Mutations in a nanobody designed against a DUF2188 domain-containing protein

The target, a DUF2188 domain-containing protein from Gammaproteobacteria, had the sequence: MPYFIYNIDPKKQLTYLDNNPNYREAREQARGLRAAQAEDDKGTIKIVFAQNQNEAERLLQATREAPVIGDD

The starting binder, a nanobody (VHH), had the sequence: DVQLVESGGGLVQPGGSLRLSCAASGRGFRFLNMGWFRQAPGKAREFVVAINHHGTTGDAVSLEGRFTISRDNAKNTVYLQINSLRPEDTAVYYCASALPYGGKILKKPSDYDYWGQGTLVTVSS

Folding the sequences together gives this model.
Amino acid sequence: MPYFIYNIDPKKQLTYLDNNPNYREAREQARGLRAAQAEDDKGTIKIVFAQNQNEAERLLQATREAPVIGDD
Amino acid sequence: DVQLVESGGGLVQPGGSLRLSCAASGRGFRFLNMGWFRQAPGKAREFVVAINHHGTTGDAVSLEGRFTISRDNAKNTVYLQINSLRPEDTAVYYCASALPYGGKILKKPSDYDYWGQGTLVTVSS
Repeated sequence: MPYFIYNIDPKKQLTYLDNNPNYREAREQARGLRAAQAEDDKGTIKIVFAQNQNEAERLLQATREAPVIGDD
Repeated sequence: DVQLVESGGGLVQPGGSLRLSCAASGRGFRFLNMGWFRQAPGKAREFVVAINHHGTTGDAVSLEGRFTISRDNAKNTVYLQINSLRPEDTAVYYCASALPYGGKILKKPSDYDYWGQGTLVTVSS
């Protein structure tokens, strides 16, 4: 399962940037991309561990709605 | 923040070759998409060639493969090799950088976040 790297803008739109099977490399990539972002870029770069892009996007959308376990 | 500085422009004769350099400052260079654009007098800025962070390249088909991009991540530098120069290649050449987008070769100026000041290439006939 790869580590997916996404940019998430303030309107919660997801932009796929890259993936990497190695967490250390994915973390270094995310750090470098955050440092290189334009000053007016309000997007947040996140890493998600998932089987594919569809699953990564589903997880990113779900985690932004902090579910209460047992209420559902 | 990324700052880009192009160099290597000048006057060349038709049929000649020229190598342009683009020095990048700031962290994260090796993870960025890098591209070269050009703007001739009175014309819109146009795509020349780009390289993604994995080393995959793509060029404008109309340029017939005369333009080759390379990158040296250790030196934070991107190069443009221009061969078989023609008078219509006269333009200001710009280096640009962008976030990766799944390894796509980004061909529109609006896809790029940072731009250099440009370097002039003049091909005299």

The site comprised a helical stretch of the target from Glu28 to Ala36, the loop that follows it, and strand residues Thr15 to Asp18. In the starting design, the binder's CDR1 lay against the helix, CDR2 reached Asp18, and CDR3 touched strand, helix and loop. The binder's N-terminus met the end of the helix. Residues are numbered sequentially along each chain, not by an antibody scheme.

All structures and binding effects described here were inferred by computation, not observed in experiments. Each variant was made from, and compared with, the best design up to that point, called the working design.

Variant 1. F31P in CDR1, combined with L99I and Y114R in CDR3, was predicted to be deleterious. The binder's Phe31 had rested against target Glu28, Gln29, Gly32 and Leu33, and its Leu99 against Leu33. Its Tyr114 had packed against target Gln37 and Ala38 and hydrogen-bonded to their backbone. The variant could not be placed reliably on the target. Losing a broad aromatic surface to proline was one plausible cause, but the three effects could not be separated. The starting design was retained.

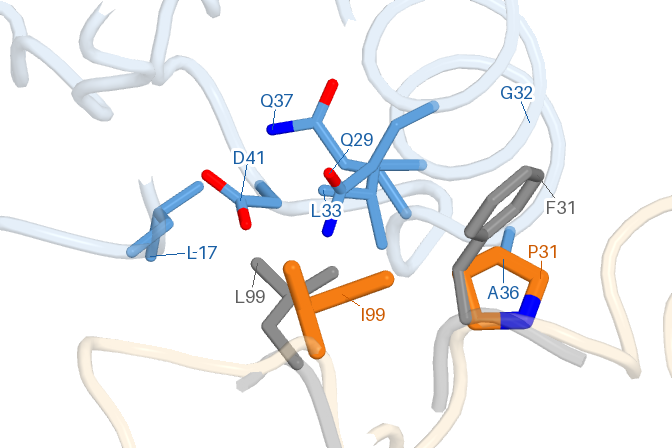
F31P and L99I laid onto the earlier pose, with old side chains in gray, new ones in orange, and target residues including Gln29, Gly32 and Leu33 in blue. Each close-up shows one of several predicted models, with close polar atoms joined by dashes; only those that persist from model to model count as bonds in the text.

Variant 2. With H53N in CDR2, the modelled interface improved greatly. The binder's His53 had formed a hydrogen bond to target Asp18, and Asn53 did the same, so the contacts alone did not explain the gain. A compact amide may have met the carboxylate with better geometry than the imidazole ring. This variant became the working design.

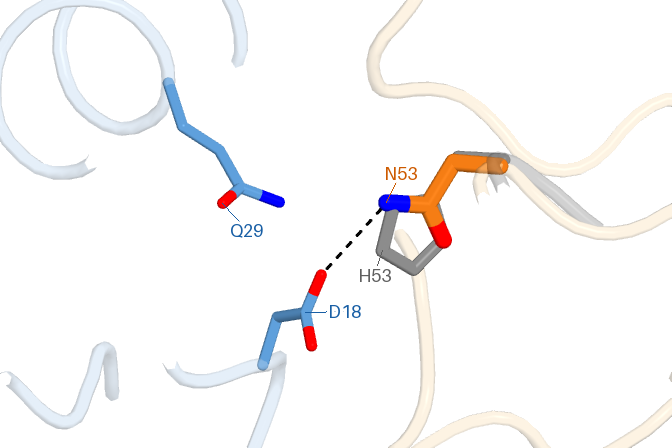
H53N beside target Asp18 and Gln29.

Variant 3. R30Y in CDR1 sent computed binding sharply down. The binder's Arg30 had formed a salt bridge with target Glu25, and with tyrosine there the model found no dependable binding position. A rigid, uncharged ring could not reproduce that pairing and may also have fitted the loop poorly. Arg30 was kept.

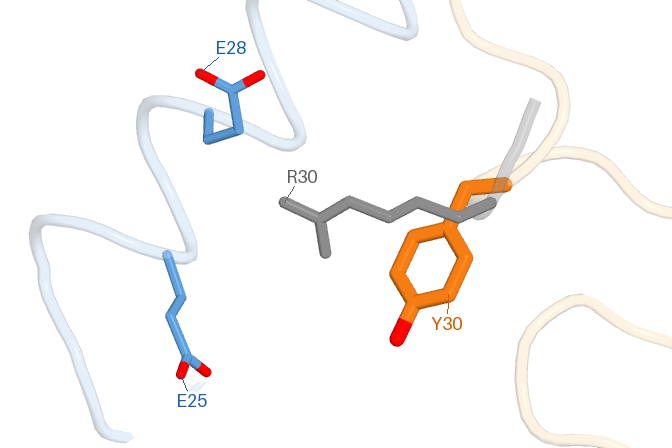
R30Y with target Glu25 and Glu28.

Variant 4. R30H made the binder less likely to bind, by the model, though the drop was milder than with tyrosine. Histidine is shorter than arginine and mostly uncharged at neutral pH, and it made no lasting contact with the target. Losing the salt bridge to target Glu25, with nothing gained in exchange, may have been the cost in this background. The working design was unchanged.

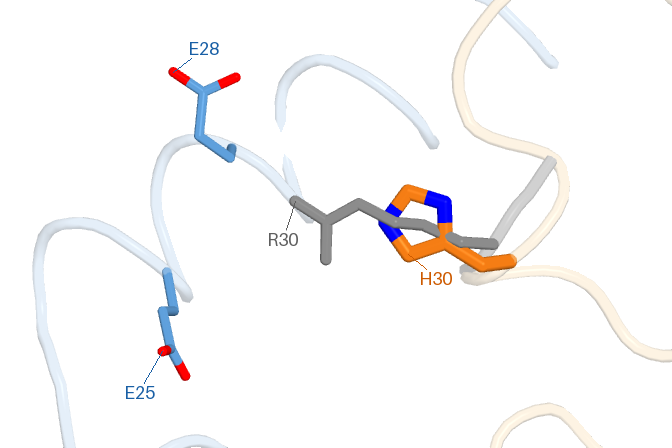
R30H near target Glu25 and Glu28.

Variant 5. G28E and F31I in CDR1, together with Y114E in CDR3, were predicted to be strongly deleterious. The binder's Gly28 had grazed target Gly32, its Phe31 had lain against Glu28, Gln29 and Leu33, and its Tyr114 had engaged Gln37 and Ala38. No credible complex emerged after the changes. Glutamate at binder position 28 added bulk and negative charge beside a helix with acidic residues of its own, while isoleucine offered less flat surface than phenylalanine. Either could have contributed, but no single mutation could be blamed, and none was carried forward.

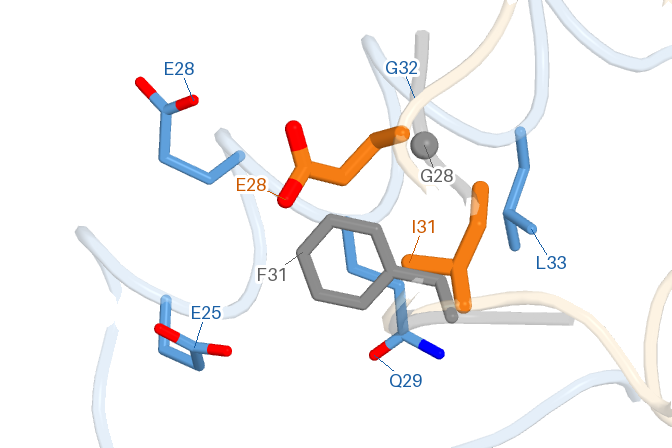
F31I and G28E superimposed on the earlier pose, with target Glu25, Glu28, Gln29, Gly32 and Leu33.

Variant 6. The modelled interface deteriorated with Y114W in CDR3. The binder's Tyr114 had hydrogen-bonded to the backbone of target Gln37 and packed against Gln37 and Ala38, whereas tryptophan leaned on Ala36 instead. The binder's Asp1 also no longer sat close to the like-charged target Glu39, but any relief from this was insufficient. The larger ring appeared to fit less well against the target's loop. The mutation was dropped.

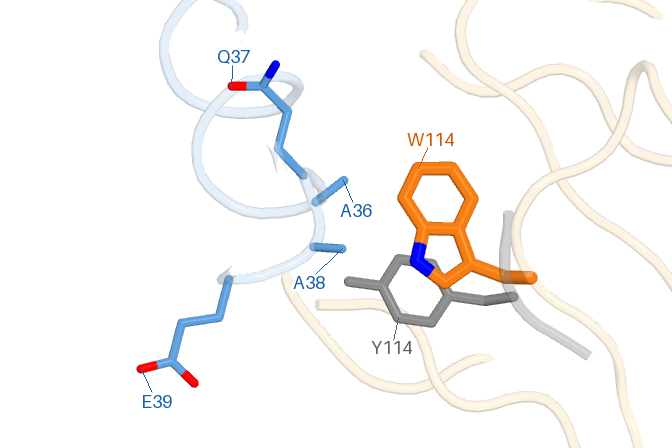
Y114W alongside target Ala36, Gln37, Ala38 and Glu39.

Variant 7. Computed binding went up with Y101K in CDR3. The binder's Tyr101 had packed against target Thr15, while lysine only brushed Tyr16 and Leu17. Such light contact did not account for the gain. A flexible side chain may have let the loop settle more easily along the strand, and a positive charge may have suited the nearby target Asp18, although no salt bridge was seen. The working design now carried H53N and Y101K.

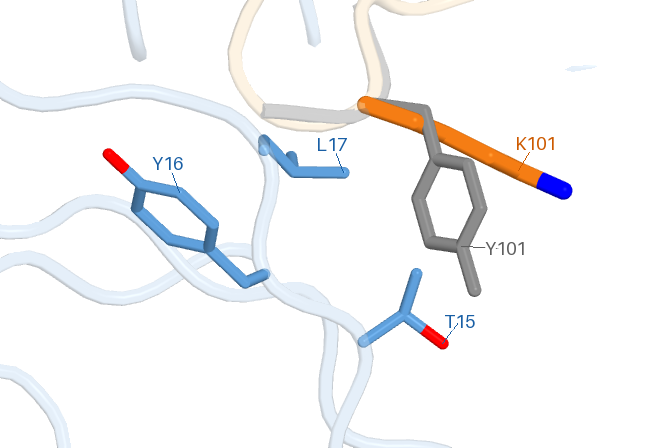
Y101K next to target Thr15, Tyr16 and Leu17.

Variant 8. P100Y in CDR3 left the binder far less likely to bind, by the model. The binder's Pro100 had nestled against target Leu17 and Leu33, a hydrophobic patch shared by the strand and the helix. The tyrosine variant had no well-defined position on the target. The substitution changed the side chain's shape and removed proline's restraint on the backbone, and either might have disturbed the fit. Pro100 stayed.

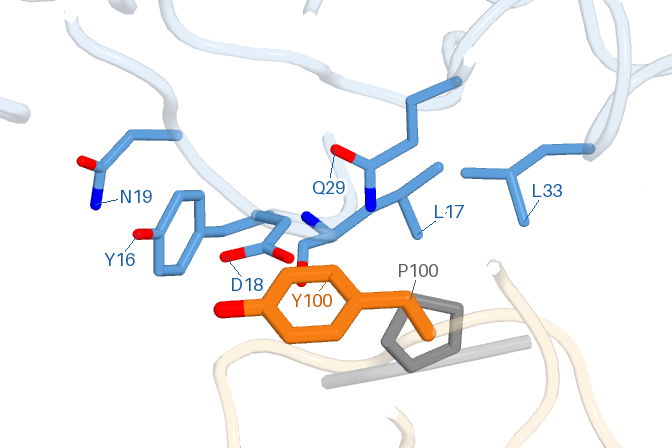
P100Y overlaid on the earlier pose, with target residues including Leu17, Asp18, Gln29 and Leu33.

Variant 9. K107E in CDR3 was predicted to be neutral. Neither lysine nor glutamate at this binder position held a steady contact with the target, which probably explained why even a charge reversal mattered little. The mutation was not adopted.

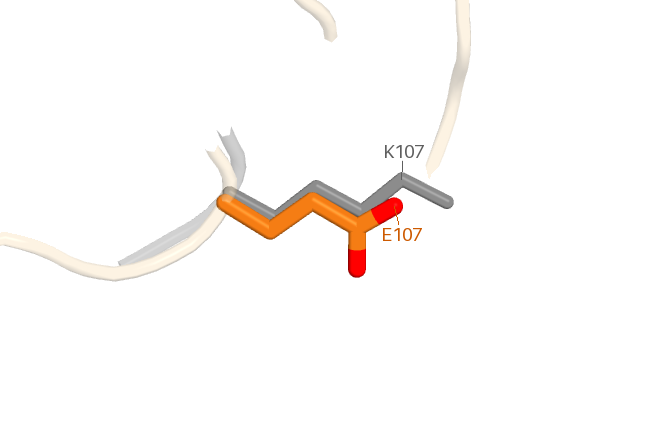
K107E, with no target residue close enough to be drawn.

Variant 10. P100W caused the modelled interface to deteriorate severely. Proline's packing against target Leu17 and Leu33 gave way to a complex that could not be modelled with confidence. Tryptophan has ample nonpolar surface, so hydrophobicity alone seemed insufficient at this patch. The working design was retained.

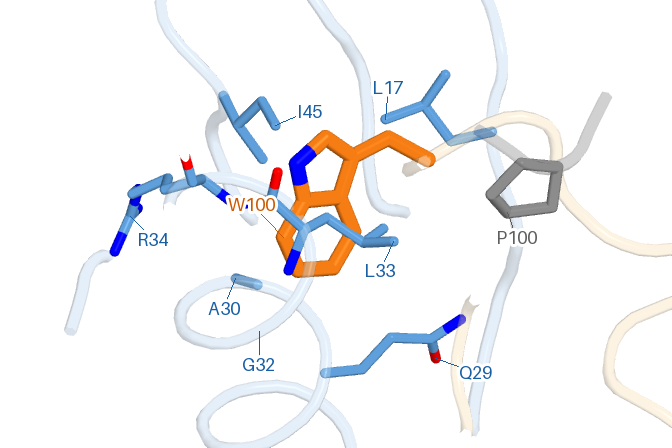
P100W placed on the earlier pose, with target residues including Leu17, Gly32, Leu33 and Ile45.

Variant 11. Computed binding was essentially unchanged by L32I in CDR1. The binder's Leu32 had packed against target Ala36, and isoleucine made only glancing contact with Leu33 and Ala36. Elsewhere, the binder's Lys101 gained packing against target Thr15. The two aliphatic isomers appeared to serve about equally well, and Leu32 was kept.

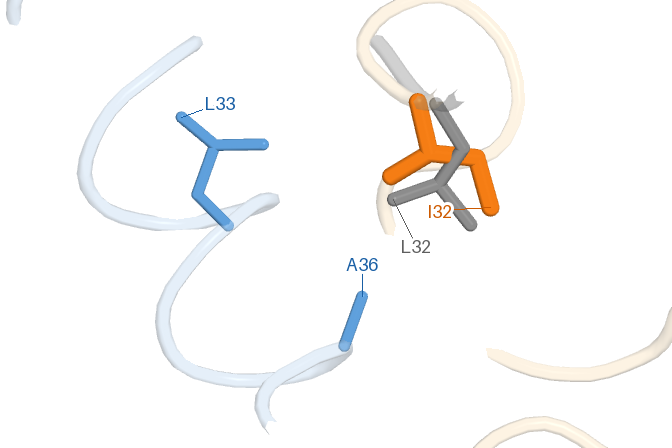
L32I facing target Leu33 and Ala36.

Variant 12. F31Y in CDR1 left the binder about as likely to bind as before, by the model. Tyrosine covered the same target residues as phenylalanine: Glu28, Gln29, Gly32 and Leu33. Glycine leaves a flat area on a helix, which either ring could presumably lie across, and the added hydroxyl brought no evident benefit. Phe31 remained in the working design.

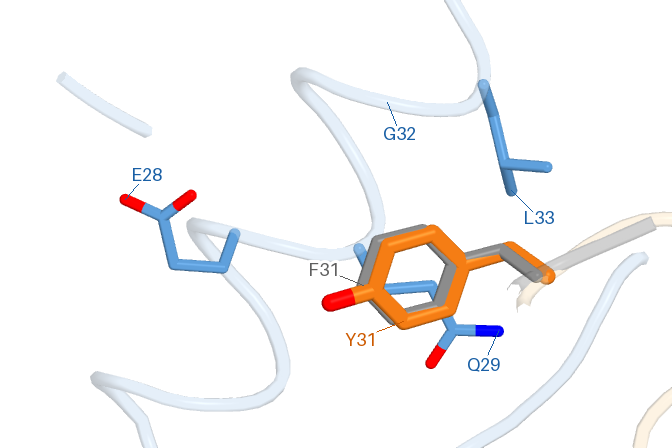
F31Y over target Glu28, Gln29, Gly32 and Leu33.

Variant 13. The combination of R30E in CDR1 with I105V and Y114E in CDR3 was predicted to be beneficial. By this stage the binder's Arg30 only skimmed target Glu25 and Glu28, so there was no longer a salt bridge to lose, and Glu30 made no persistent contact. Neither Ile105 nor Val105 of the binder engaged the target steadily. The binder's Glu114 packed against target Ala38 but lacked tyrosine's packing and backbone hydrogen bond with Gln37. Other contacts shifted as well: the binder's Asp1 gained a backbone-to-backbone hydrogen bond with target Gln37 and packing against Ala38, and its Arg27 came to rest on Ala35. Packing was lost between binder Leu99 and target Ala36, and between binder Asp113 and target Ala38. Closer seating of the N-terminus may have outweighed these losses, but the gain could not be assigned to any one mutation. All three entered the working design.

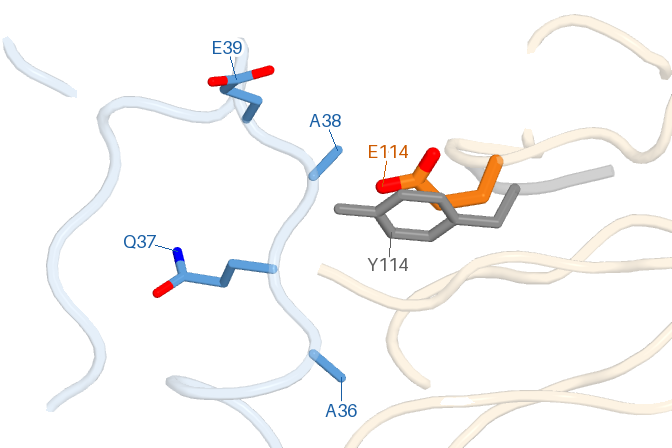
Y114E with target Ala36, Gln37, Ala38 and Glu39.

Variant 14. G28L in CDR1 was predicted to be highly deleterious. The binder's Gly28 had just touched target Gly32, and with leucine no reliable arrangement of the two proteins was found. There may have been no room for a side chain so close to the helix, or the loop may have needed glycine's backbone freedom. Both readings also fitted variant 5, which included G28E. Gly28 was retained.

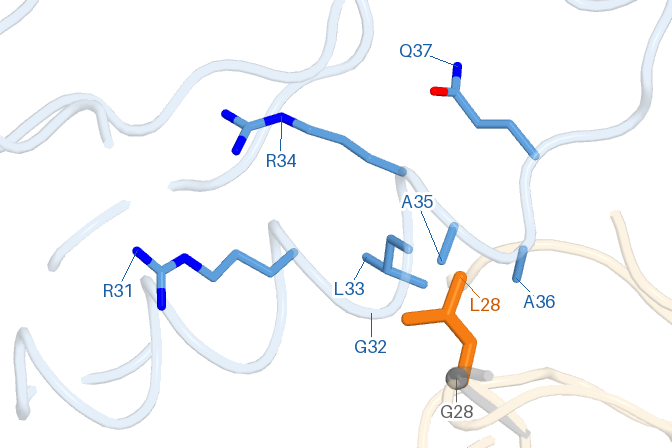
G28L laid onto the earlier pose, with target residues including Arg31, Gly32, Ala35 and Ala36.

Variant 15. P100Y, tried again in the updated working design, drove computed binding steeply down. Proline had still been seated against target Leu17 and Leu33, and the tyrosine variant again lacked a trustworthy placement. The mutations acquired since variant 8 had apparently not made this position more tolerant, and the change was discarded.

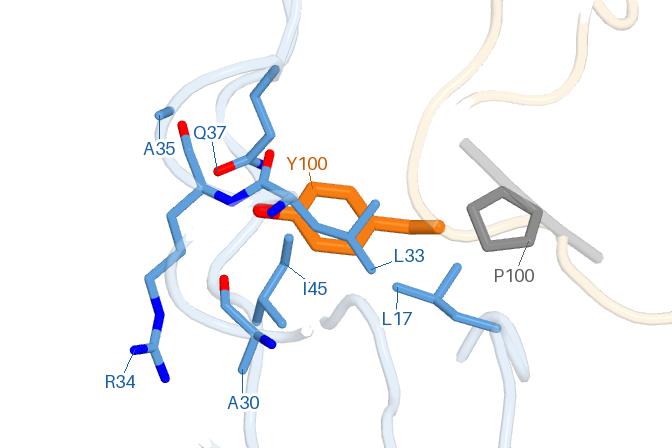
P100Y superimposed on the earlier pose, with target residues including Leu17, Leu33, Gln37 and Ile45.

Variant 16. With P100V, the modelled interface deteriorated drastically. Valine is nonpolar and close to proline in size, yet the model could no longer dock the binder convincingly where proline had met target Leu17 and Leu33. Excess bulk therefore could not explain all the results at this position. A more consistent inference was that proline's ring both fitted the patch and shaped CDR3, perhaps positioning the binder's Gly102 for its backbone hydrogen bond with target Leu17. Pro100 was kept.

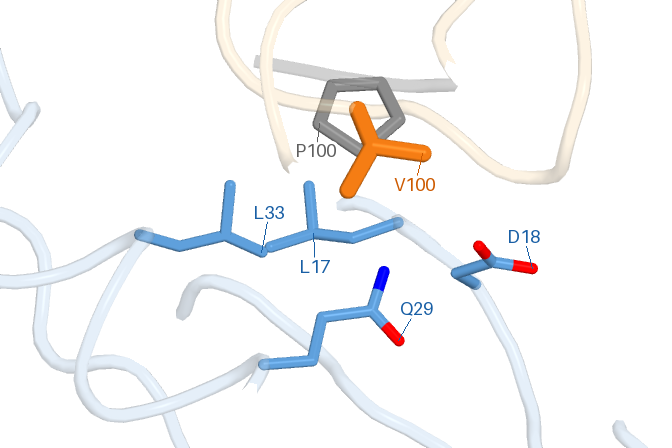
P100V overlaid on the earlier pose, with target Leu17, Asp18, Gln29 and Leu33.

The best design overall was variant 13, carrying R30E, H53N, Y101K, I105V and Y114E. Its interface was modelled with confidence, and it was predicted to be far more likely to bind than the starting design. Its sequence was: DVQLVESGGGLVQPGGSLRLSCAASGRGFEFLNMGWFRQAPGKAREFVVAINNHGTTGDAVSLEGRFTISRDNAKNTVYLQINSLRPEDTAVYYCASALPKGGKVLKKPSDYDEWGQGTLVTVSS

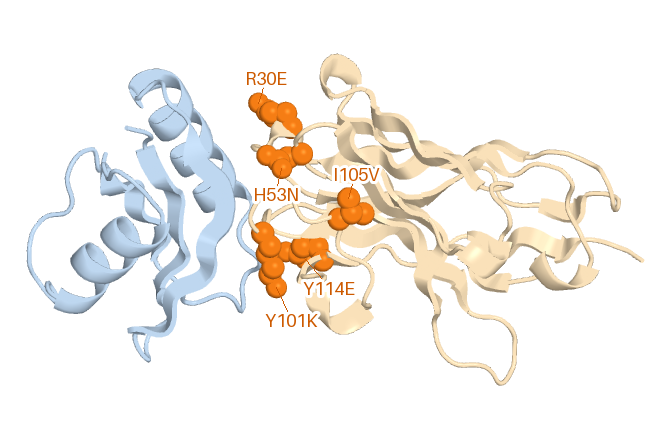
The whole final complex, with the target in pale blue, the binder in pale orange, and side chains that differ from the start as orange spheres.

Along the target's strand, the predictions favored proline at binder position 100 against the Leu17 and Leu33 patch, with Gly102 bonding to the backbone of Leu17. They preferred lysine to tyrosine at position 101, which packed against target Thr15 in the final model. The largest predicted gain came from asparagine at position 53, a small polar partner for target Asp18, to which the binder's His54 also hydrogen-bonded.

Along the helix, the predictions favored glycine at binder position 28 and accepted phenylalanine or tyrosine at 31 and leucine or isoleucine at 32. The binder's Leu99 covered target Leu33 and Gln37, while its Asp1, Val2, Arg27 and Glu114 held the stretch from Ala35 to Ala38. Glutamate at positions 30 and 114 was supported only in combination, together with Val105, and the charge at 107 mattered little. The changes to avoid, by the model, were replacing Pro100, adding a bulky side chain at 28, and placing tyrosine or histidine at 30 or tryptophan at 114.